# Interface mutations in a minibinder against a *Rotaria socialis* TIR domain-containing protein

The target was a TIR domain-containing protein from *Rotaria socialis*.

Target sequence: MMSYEPGNQSFVHDVYEELKKEHIPVSKNKPLGDMNTFSKRAAEITNSLAICVIMTQAYQASELAEKELGFAHKEKIPLIPCLLTPDWKPTGWLALLTANLEQIVFQSSDPMSRAESMNELVNHIRVTILRVPAFQFPGKTTPFKSHI

Starting binder sequence: SLRAFLRRLLSALENATASSSRRVARRADRELRRVIREIHRDHPSDESRAAFYASQGITTRQFNGYEFRISSLIREYRRRRRQ

Here is the predicted structure of the unmutated complex.
């Protein structure tokens, strides 16, 4: 699941395309402030394997983002922070929720650096999901081989 | 049951040898895609699919986890066109 404000829909589309190209199953979801009810949004969060958080000043300023990410954290859904601007860092509630998480930083102008950051994001999504104990089914843990 | 099917696919992929891994991956991909199509055909809404998963003894999130893990192994083995 992707948690993002509407202004970043183009970037999120690029992430979806890369996930499809890498054959990672993903359901597209709507940005913050769409027509979805909160109960439907809460179900999307609860059913998610991980939540990729697109961190911008606009995202941090959103009360809806704070509520959504706070709920995801309370439900122990893994968070994957993405910084789209390397010169900005989160503060307040967003910094607190992401303080001990590895962040994927995107350079804004270099196509090669962007491609490297996108590959790093996709690999981090894969590793994060495979490590989550909640996917350990009753009776046994079956770890995914991580030799990539 | 759905849980048994998913566990069987995952086990087959995890136990595949280097020489059999592509063949096992192609079969698992076909079987998984067929079952997913049948589930979506018979249970087109998110709510009816969640109820179906519960009747099979798994949560929606557990199904998503199985799909992801199985798909990840399929992708890995199918990308290995050479040793």
């Amino acid at each position: 699941m992707m948690s993002y404000e509407p202004g970043n829909q183009s970037f999120v589309h690029d992430v979806y395309e890369e996930l499809k190209k890498e054959h990672i199953p993903v359901s597209k979801n709507k940005p913050l402030g769409d027509m979805n009810t909160f109960s439907k949004r809460a179900a999307e969060i609860t059913n998610s394997l991980a939540i990729c958080v697109i961190m911008t000043q606009a995202y941090q300023a959103s009360e809806l983002a704070e509520k959504e990410l706070g709920f995801a954290h309370k439900e122990k859904i893994p968070l994957i922070p993405c910084l789209l601007t390397p010169d900005w860092k989160p503060t307040g509630w967003l910094a607190l929720l992401t303080a001990n998480l590895e962040q994927i930083v995107f350079q804004s102008s270099d196509p090669m650096s962007r491609a490297e950051s996108m590959n790093e994001l996709v690999n981090h999504i894969r590793v994060t999901i495979l490590r989550v104990p909640a996917f350990q089914f009753p009776g046994k843990t079956t770890p995914f081989k991580s030799h990539i | 049951s759905l849980r048994a099917f998913l566990r069987r696919l995952l086990s087959a992929l995890e136990n595949a040898t280097a020489s059999s891994s592509r063949r096992v991956a192609r079969r698992a991909d076909r079987e998984l895609r067929r079952v997913i199509r049948e589930i979506h055909r018979d249970h087109p809404s998110d709510e009816s699919r969640a109820a179906f998963y519960a009747s099979q003894g798994i949560t929606t999130r557990q199904f998503n986890g199985y799909e992801f893990r199985i798909s990840s192994l399929i992708r890995e083995y199918r990308r290995r066109r050479r040793q």

All structures and effects described here were predicted, and none was measured.

## The C-terminal part of helix 4

The first mutant carried E76D in binder helix 4, where E76 only grazed target H147. Predicted binding was stronger than for the starting design. The binder shifted, and D76 formed a salt bridge with target R126, suggesting that the shorter side chain placed its charge more usefully. This mutant became the template, the design on which further mutations were made.

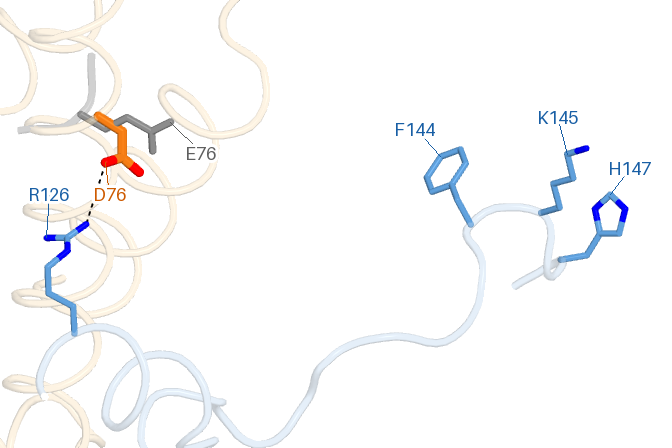
E76D near target R126 and H147, with the old side chain in gray, the new one in orange and target residues in blue. In every panel, a dashed line is a polar contact in that particular model; the description keeps to bonds found in a majority of the models.

One turn away, S72H replaced a serine that hydrogen-bonded to target R126. The mutation was predicted to be helpful and was kept. H72 lay against target R126 and L130, while binder S71 and R75 gained contacts with target P25 and H23, respectively. The imidazole ring probably covered this surface better than a small hydroxyl could.

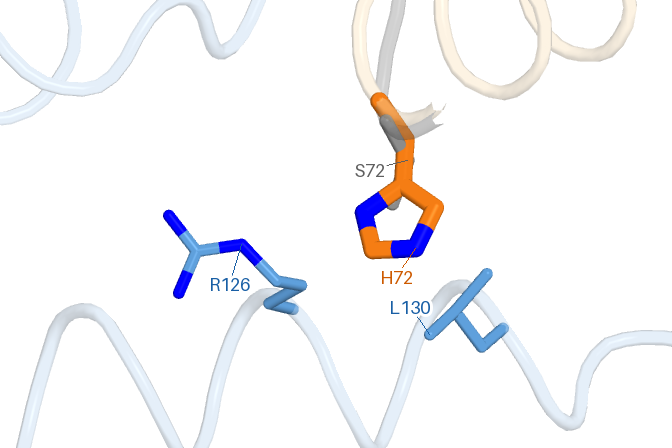
S72H beside target R126 and L130.

## The middle and N-terminal turns of helix 4

G65I added a branched side chain where glycine had made only marginal contact with target L49 and F135. Predicted binding was weaker, and the template stood. I65 reached target L49 and V132, but the binder moved, and its N64, F68 and R69 lost their packing against target L49, R126 and L130, respectively. In this setting, the added bulk seemed to cost more than it contributed.

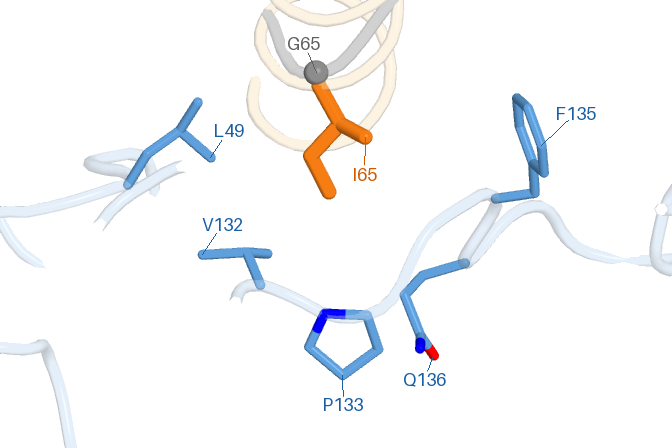
G65I with target L49, V132 and F135.

V35A+R69K changed a helix 2 valine with no lasting target contact and an arginine that rested on target L130 and F135. The pair was predicted to be harmful and was dropped. A35 stayed out of the interface, and K69 merely brushed target F135. Loss of the arginine's packing was a plausible cause, although V35A could have affected the binder's fold.

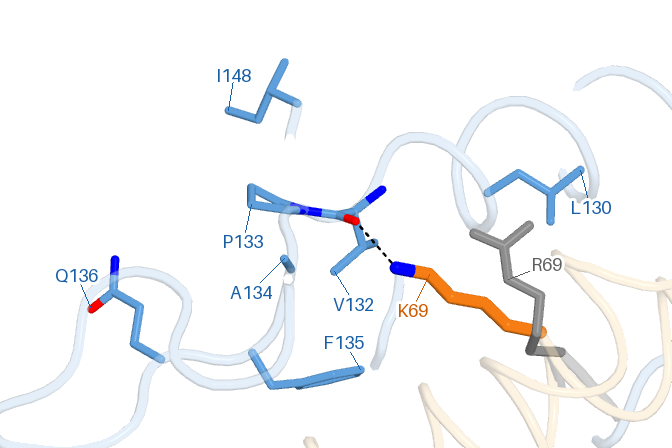
R69K with target L130, V132, A134 and F135.

The next mutant was E47H+R61Q+N64H+E67D. In the template, binder E47 skimmed target K40, and binder E67 contacted target P25. R61 lay against target N47 and L49 and hydrogen-bonded to the S48 backbone, while binder N64 bonded to the target N47 backbone and touched L49. Predicted binding was far weaker, so the template was retained. The mutant could not be placed reliably on the target. Disruption of the backbone hydrogen bonds may have contributed, but no single mutation could be blamed.

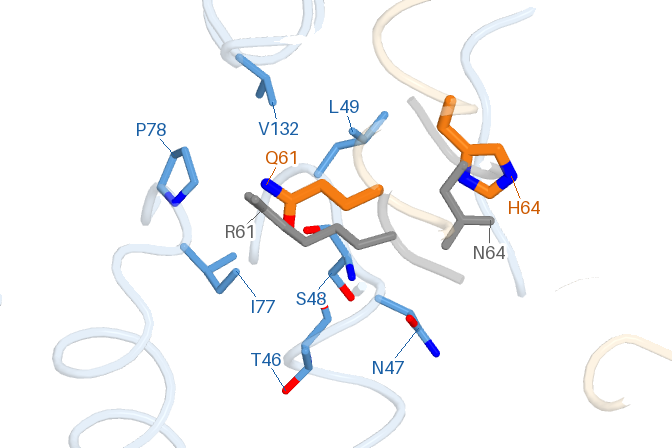
R61Q and N64H near target N47, S48 and L49.

R7N+T60V+G65I+R69K combined two earlier mutations with two new ones. Binder R7, in helix 1, had contacted target F137, and binder T60 had contacted target N47. G65 sat loosely near target L49 and F135, and R69 lay on target L130 and F135. Together the mutations were predicted to be helpful, and all four entered the template.

In a shifted pose, I65 packed against target V132 and A134, while K69 hydrogen-bonded to the backbone of target L130 and V132 and touched A134. V60 stayed on target N47, and N7 grazed target F135. Binder R3 gained contact with target F135, and R61 reached target I77 and the L49 backbone, although binder N64 lost its hydrogen bond. G65I and R69K had each appeared in a mutant with weaker predicted binding, so their value probably depended on the surrounding residues and the pose.

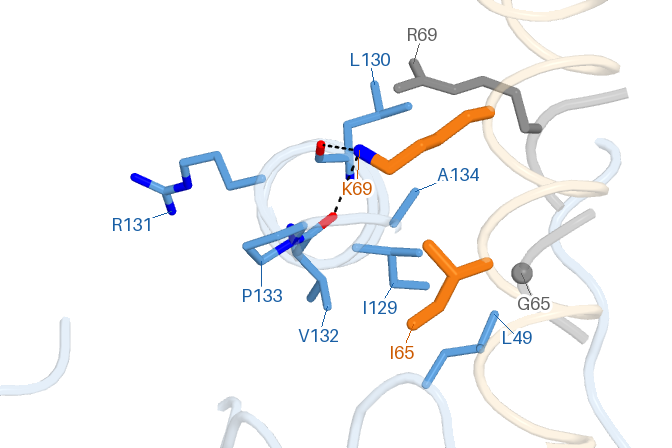
R69K and G65I facing target L130, V132 and A134.

S21Q+N64G altered a helix 2 serine outside the interface and an asparagine that by now only skirted target N47 and L49. Predicted binding strengthened, making this mutant the template. Q21 made no stable target contact and G64 scarcely met target L49, but binder I65 now packed against that leucine. Removing the asparagine may have let the helix settle closer, though the two mutations were not tested separately.

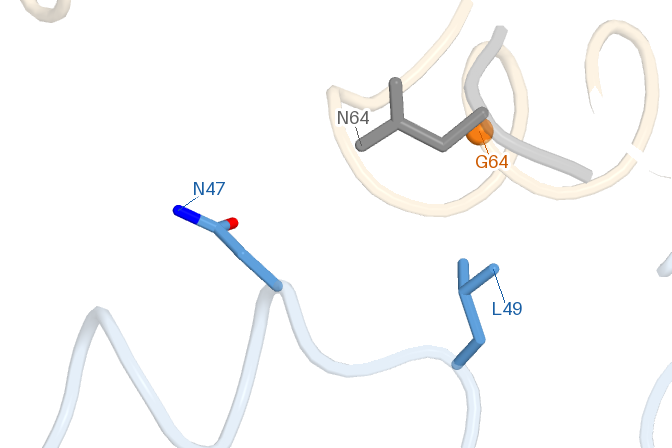
N64G beside target N47 and L49.

## The face against target L49 and V132

R61W+G64R+Y66F+R75N changed four helix 4 residues. R61 had contacted target N47, S48, L49 and I77, with hydrogen bonds to the S48 and L49 backbone. Binder G64 lay near target L49, Y66 on target A134 and R75 on target H23. The combination was predicted to be very harmful and was discarded. No dependable pose emerged. Tryptophan probably could not reproduce the arginine's hydrogen bonds, and R64 may have crowded the interface.

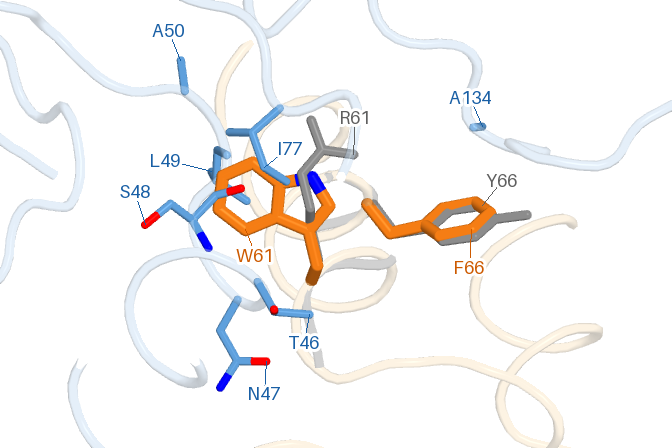
R61W and Y66F, overlaid on the template's pose, with target N47, S48, L49, I77 and A134.

N7Q+R61K made two conservative substitutions, at an asparagine now resting on target F135 and at the arginine bonded to the target S48 and L49 backbone. Predicted binding was much weaker, and neither was kept. The mutant had no well-defined position on the target. Lysine retains the charge but lacks the flat guanidinium group that donates several hydrogen bonds in one plane. This offered a likely explanation, although an effect of N7Q could not be excluded.

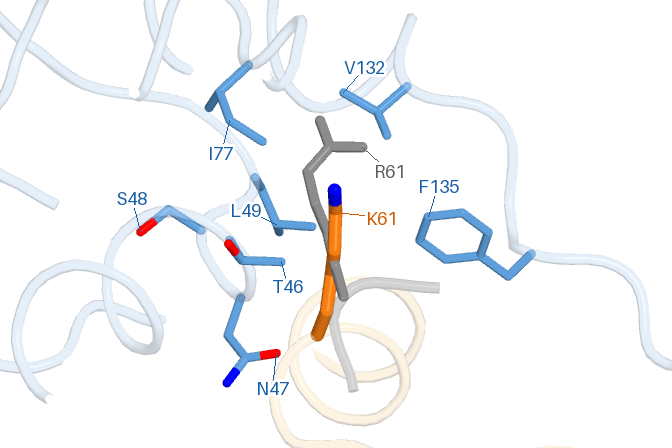
R61K near target N47, S48, L49 and I77.

I65L exchanged the isoleucine lying against target L49 and V132 for its isomer. It was predicted to be harmless but offered no clear gain, so the template kept I65. L65 held both contacts and added target A134, while binder R61 lost its packing against target L49. The patch appeared to accept either shape of large aliphatic side chain.

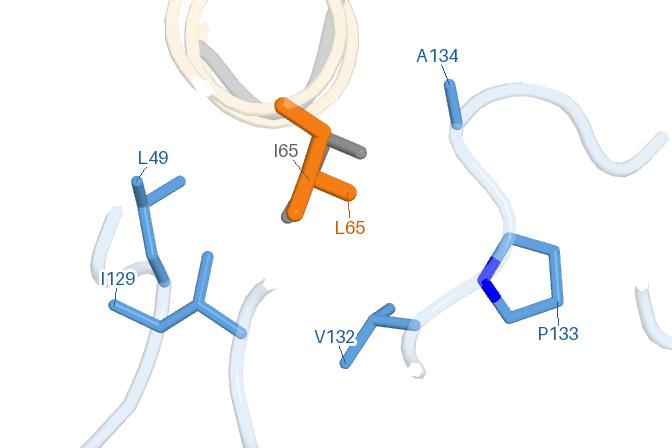
I65L with target L49, V132 and A134.

I65S put a small polar residue in place of the same isoleucine on target L49 and V132. Predicted binding fell sharply, and the mutation was not adopted. The binder shifted, S65 hydrogen-bonded to the backbone of target V132, and binder R61 also reached that valine. However, neither position 65 nor binder F68 still packed against target L49. The new hydrogen bond apparently could not make up for the lost hydrophobic contact.

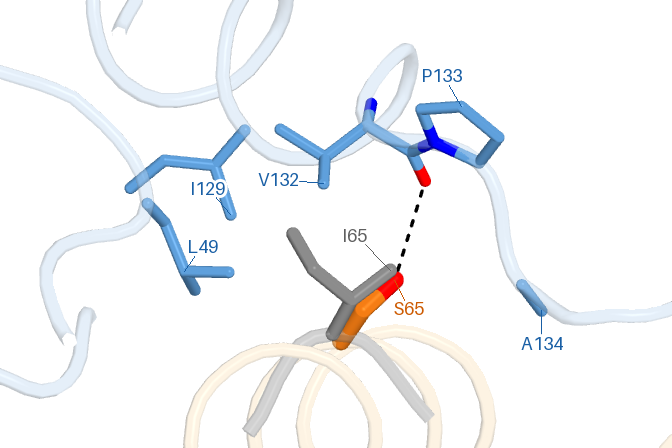
I65S with target L49, V132 and A134.

G64N+I65A+Y77H+R81A changed the glycine near target L49, the isoleucine on target L49 and V132, and two binder residues with no persistent target contact. The set was predicted to be strongly harmful, leaving the template unchanged. N64 met target L49 and binder Q62 gained target F135, but A65 retained only target V132, and binder F68 lost target L49 and R126. The resemblance to I65S suggested that a small residue at position 65 was a liability, although I65A was not isolated.

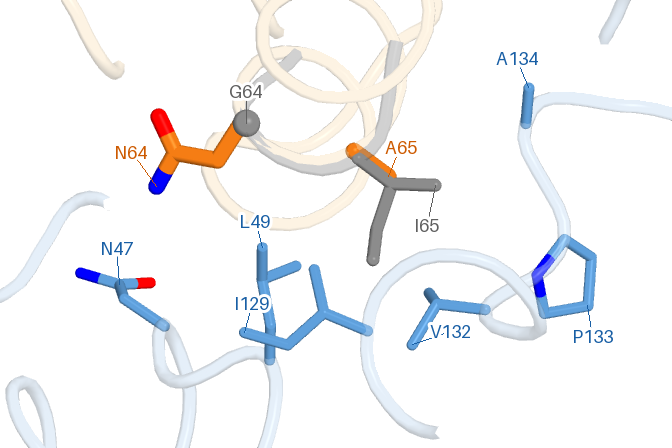
I65A and G64N near target N47, L49 and V132.

## The loop before helix 4

I58L altered a binder loop residue that had no stable contact with the target. Predicted binding was about the same, and I58 was retained. L58 made only glancing contact with target F135, consistent with a similar side chain at a peripheral position.

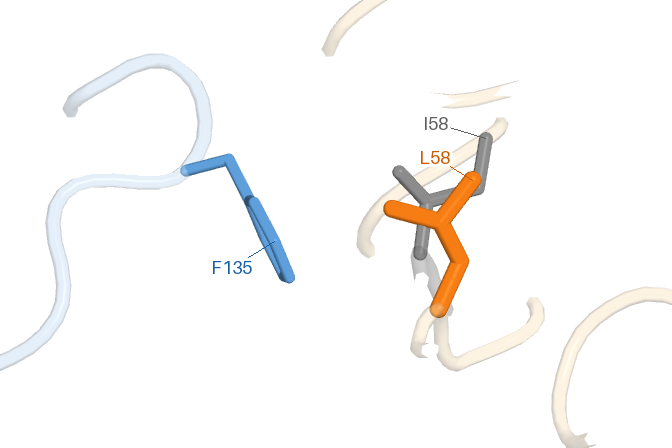
I58L near target F135.

## The site between target P25 and I129, and the binder's flanks

In L10I+V60T+R61E+F68Y, the original L10 had grazed target A134, V60 had touched target N47, and R61 had bonded to the target S48 and L49 backbone. Binder F68 had sat among target I24, P25, L49, R126, I129 and L130. Predicted binding was far weaker, and the mutant was set aside. It gave no trustworthy pose. A glutamate at position 61 could not donate the arginine's hydrogen bonds, and the Y68 hydroxyl may have been ill suited to a largely nonpolar site.

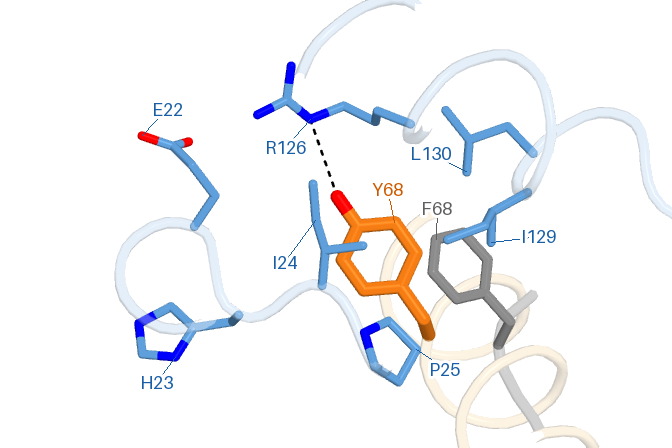
F68Y among target I24, P25, R126, I129 and L130.

F68V alone replaced the ring that spanned target I24, P25, L49, R126, I129 and L130. It was predicted to be very harmful, and the template kept F68. V68 reached only target P25 and I129. Binder E67 gained contact with target P25, and binder R75 formed a salt bridge with target E22 while approaching the like charge of target R126. Valine was probably too small to fill the site, despite being hydrophobic.

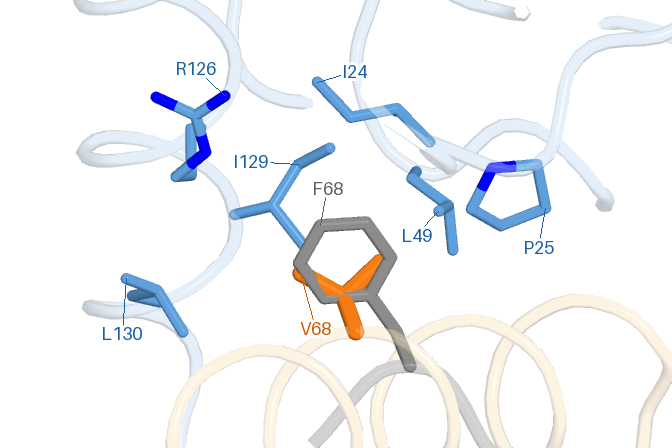
F68V among target I24, P25, L49, R126, I129 and L130.

R82A removed an arginine in the binder's C-terminal tail that did not steadily touch the target. The change was predicted to be harmless, with no advantage, and was not carried forward. A82 also lacked a lasting contact, which presumably explained the indifference.

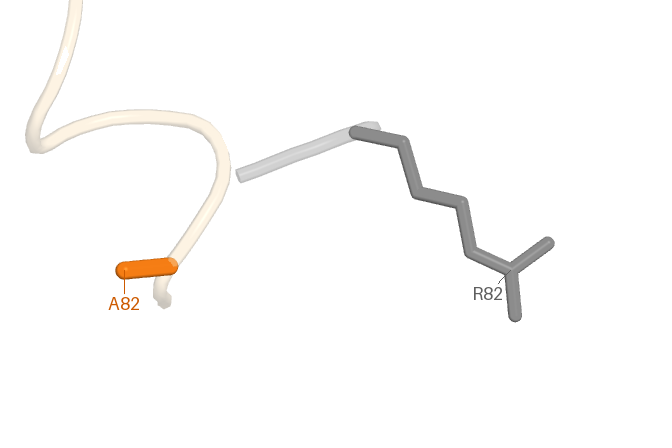
R82A, with the template overlaid on the mutant's pose and no target residue close enough to be drawn.

G64D introduced a carboxylate where glycine lay at the edge of target L49. Predicted binding weakened, so the glycine stayed. D64 itself still hardly touched that leucine, but binder V60 lost target N47 and binder F68 lost target L49. A charged side chain beside this nonpolar residue may have disturbed the seating of the helix.

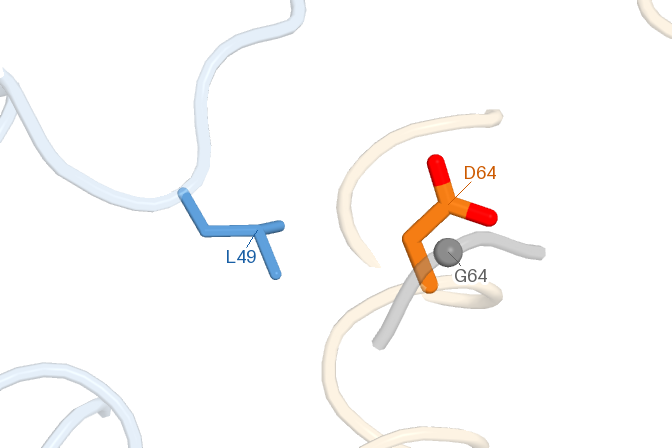
G64D beside target L49.

N7W+R61V+F68Y+R75S replaced the binder residues that contacted, respectively, target F135, the region around target S48 and L49, the site between target P25 and I129, and target H23. The mutant had much weaker predicted binding and was not kept. No reliable complex was obtained, so contacts could not explain the result. The mutant did, however, share the loss of R61 with every other mutant that lacked a reliable pose.

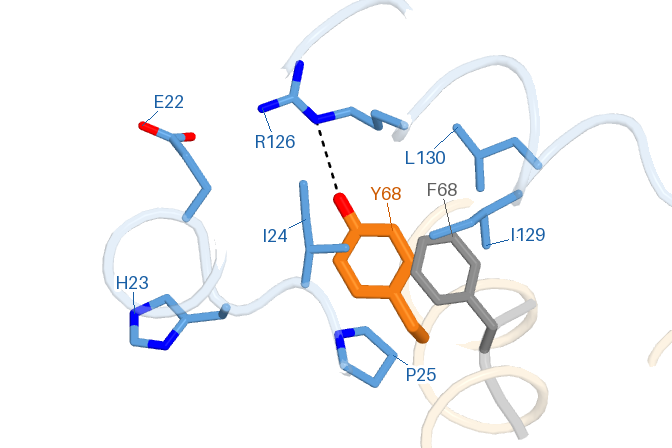
F68Y with target H23, I24, P25, R126, I129 and L130.

## The interface as a whole

The best design was the template obtained after S21Q+N64G, which carried R7N+S21Q+T60V+N64G+G65I+R69K+S72H+E76D relative to the start. Its predicted binding was far stronger than that of the starting design, and its interface was modelled with confidence.

Final binder sequence: SLRAFLNRLLSALENATASSQRRVARRADRELRRVIREIHRDHPSDESRAAFYASQGITVRQFGIYEFKISHLIRDYRRRRRQ

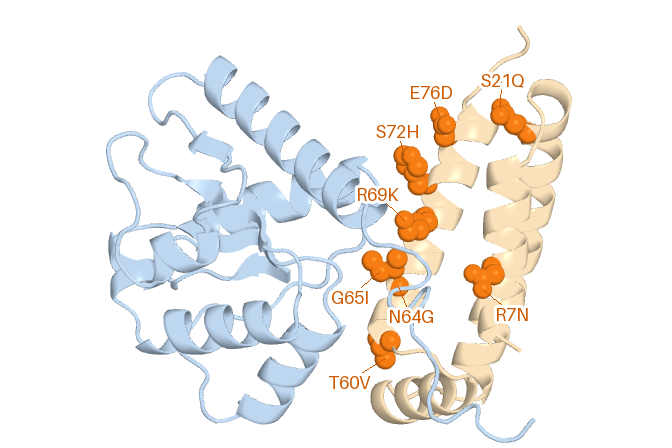
The final complex, with the target in pale blue, the binder in pale orange and side chains that differ from the start as orange spheres.

The predictions favored an interface carried by binder helix 4, chiefly at positions 61, 65 and 68. They favored phenylalanine at 68 to fill the site formed by target I24, P25, L49, R126, I129 and L130. In the final pose, position 65 needed isoleucine or leucine against target L49 and V132. Arginine at 61 appeared important for bonding to the target S48 and L49 backbone, although it was never mutated alone.

Histidine at 72, against target L130, and aspartate at 76 were each predicted to be helpful, though the D76 salt bridge was not among the final contacts. Valine at 60, glycine at 64 and a backbone-bonding lysine at 69 entered only in combination with other mutations. The predictions argued against small side chains at 65 or 68 in the final pose, against aspartate at 64, and against every combination that replaced R61, even with lysine.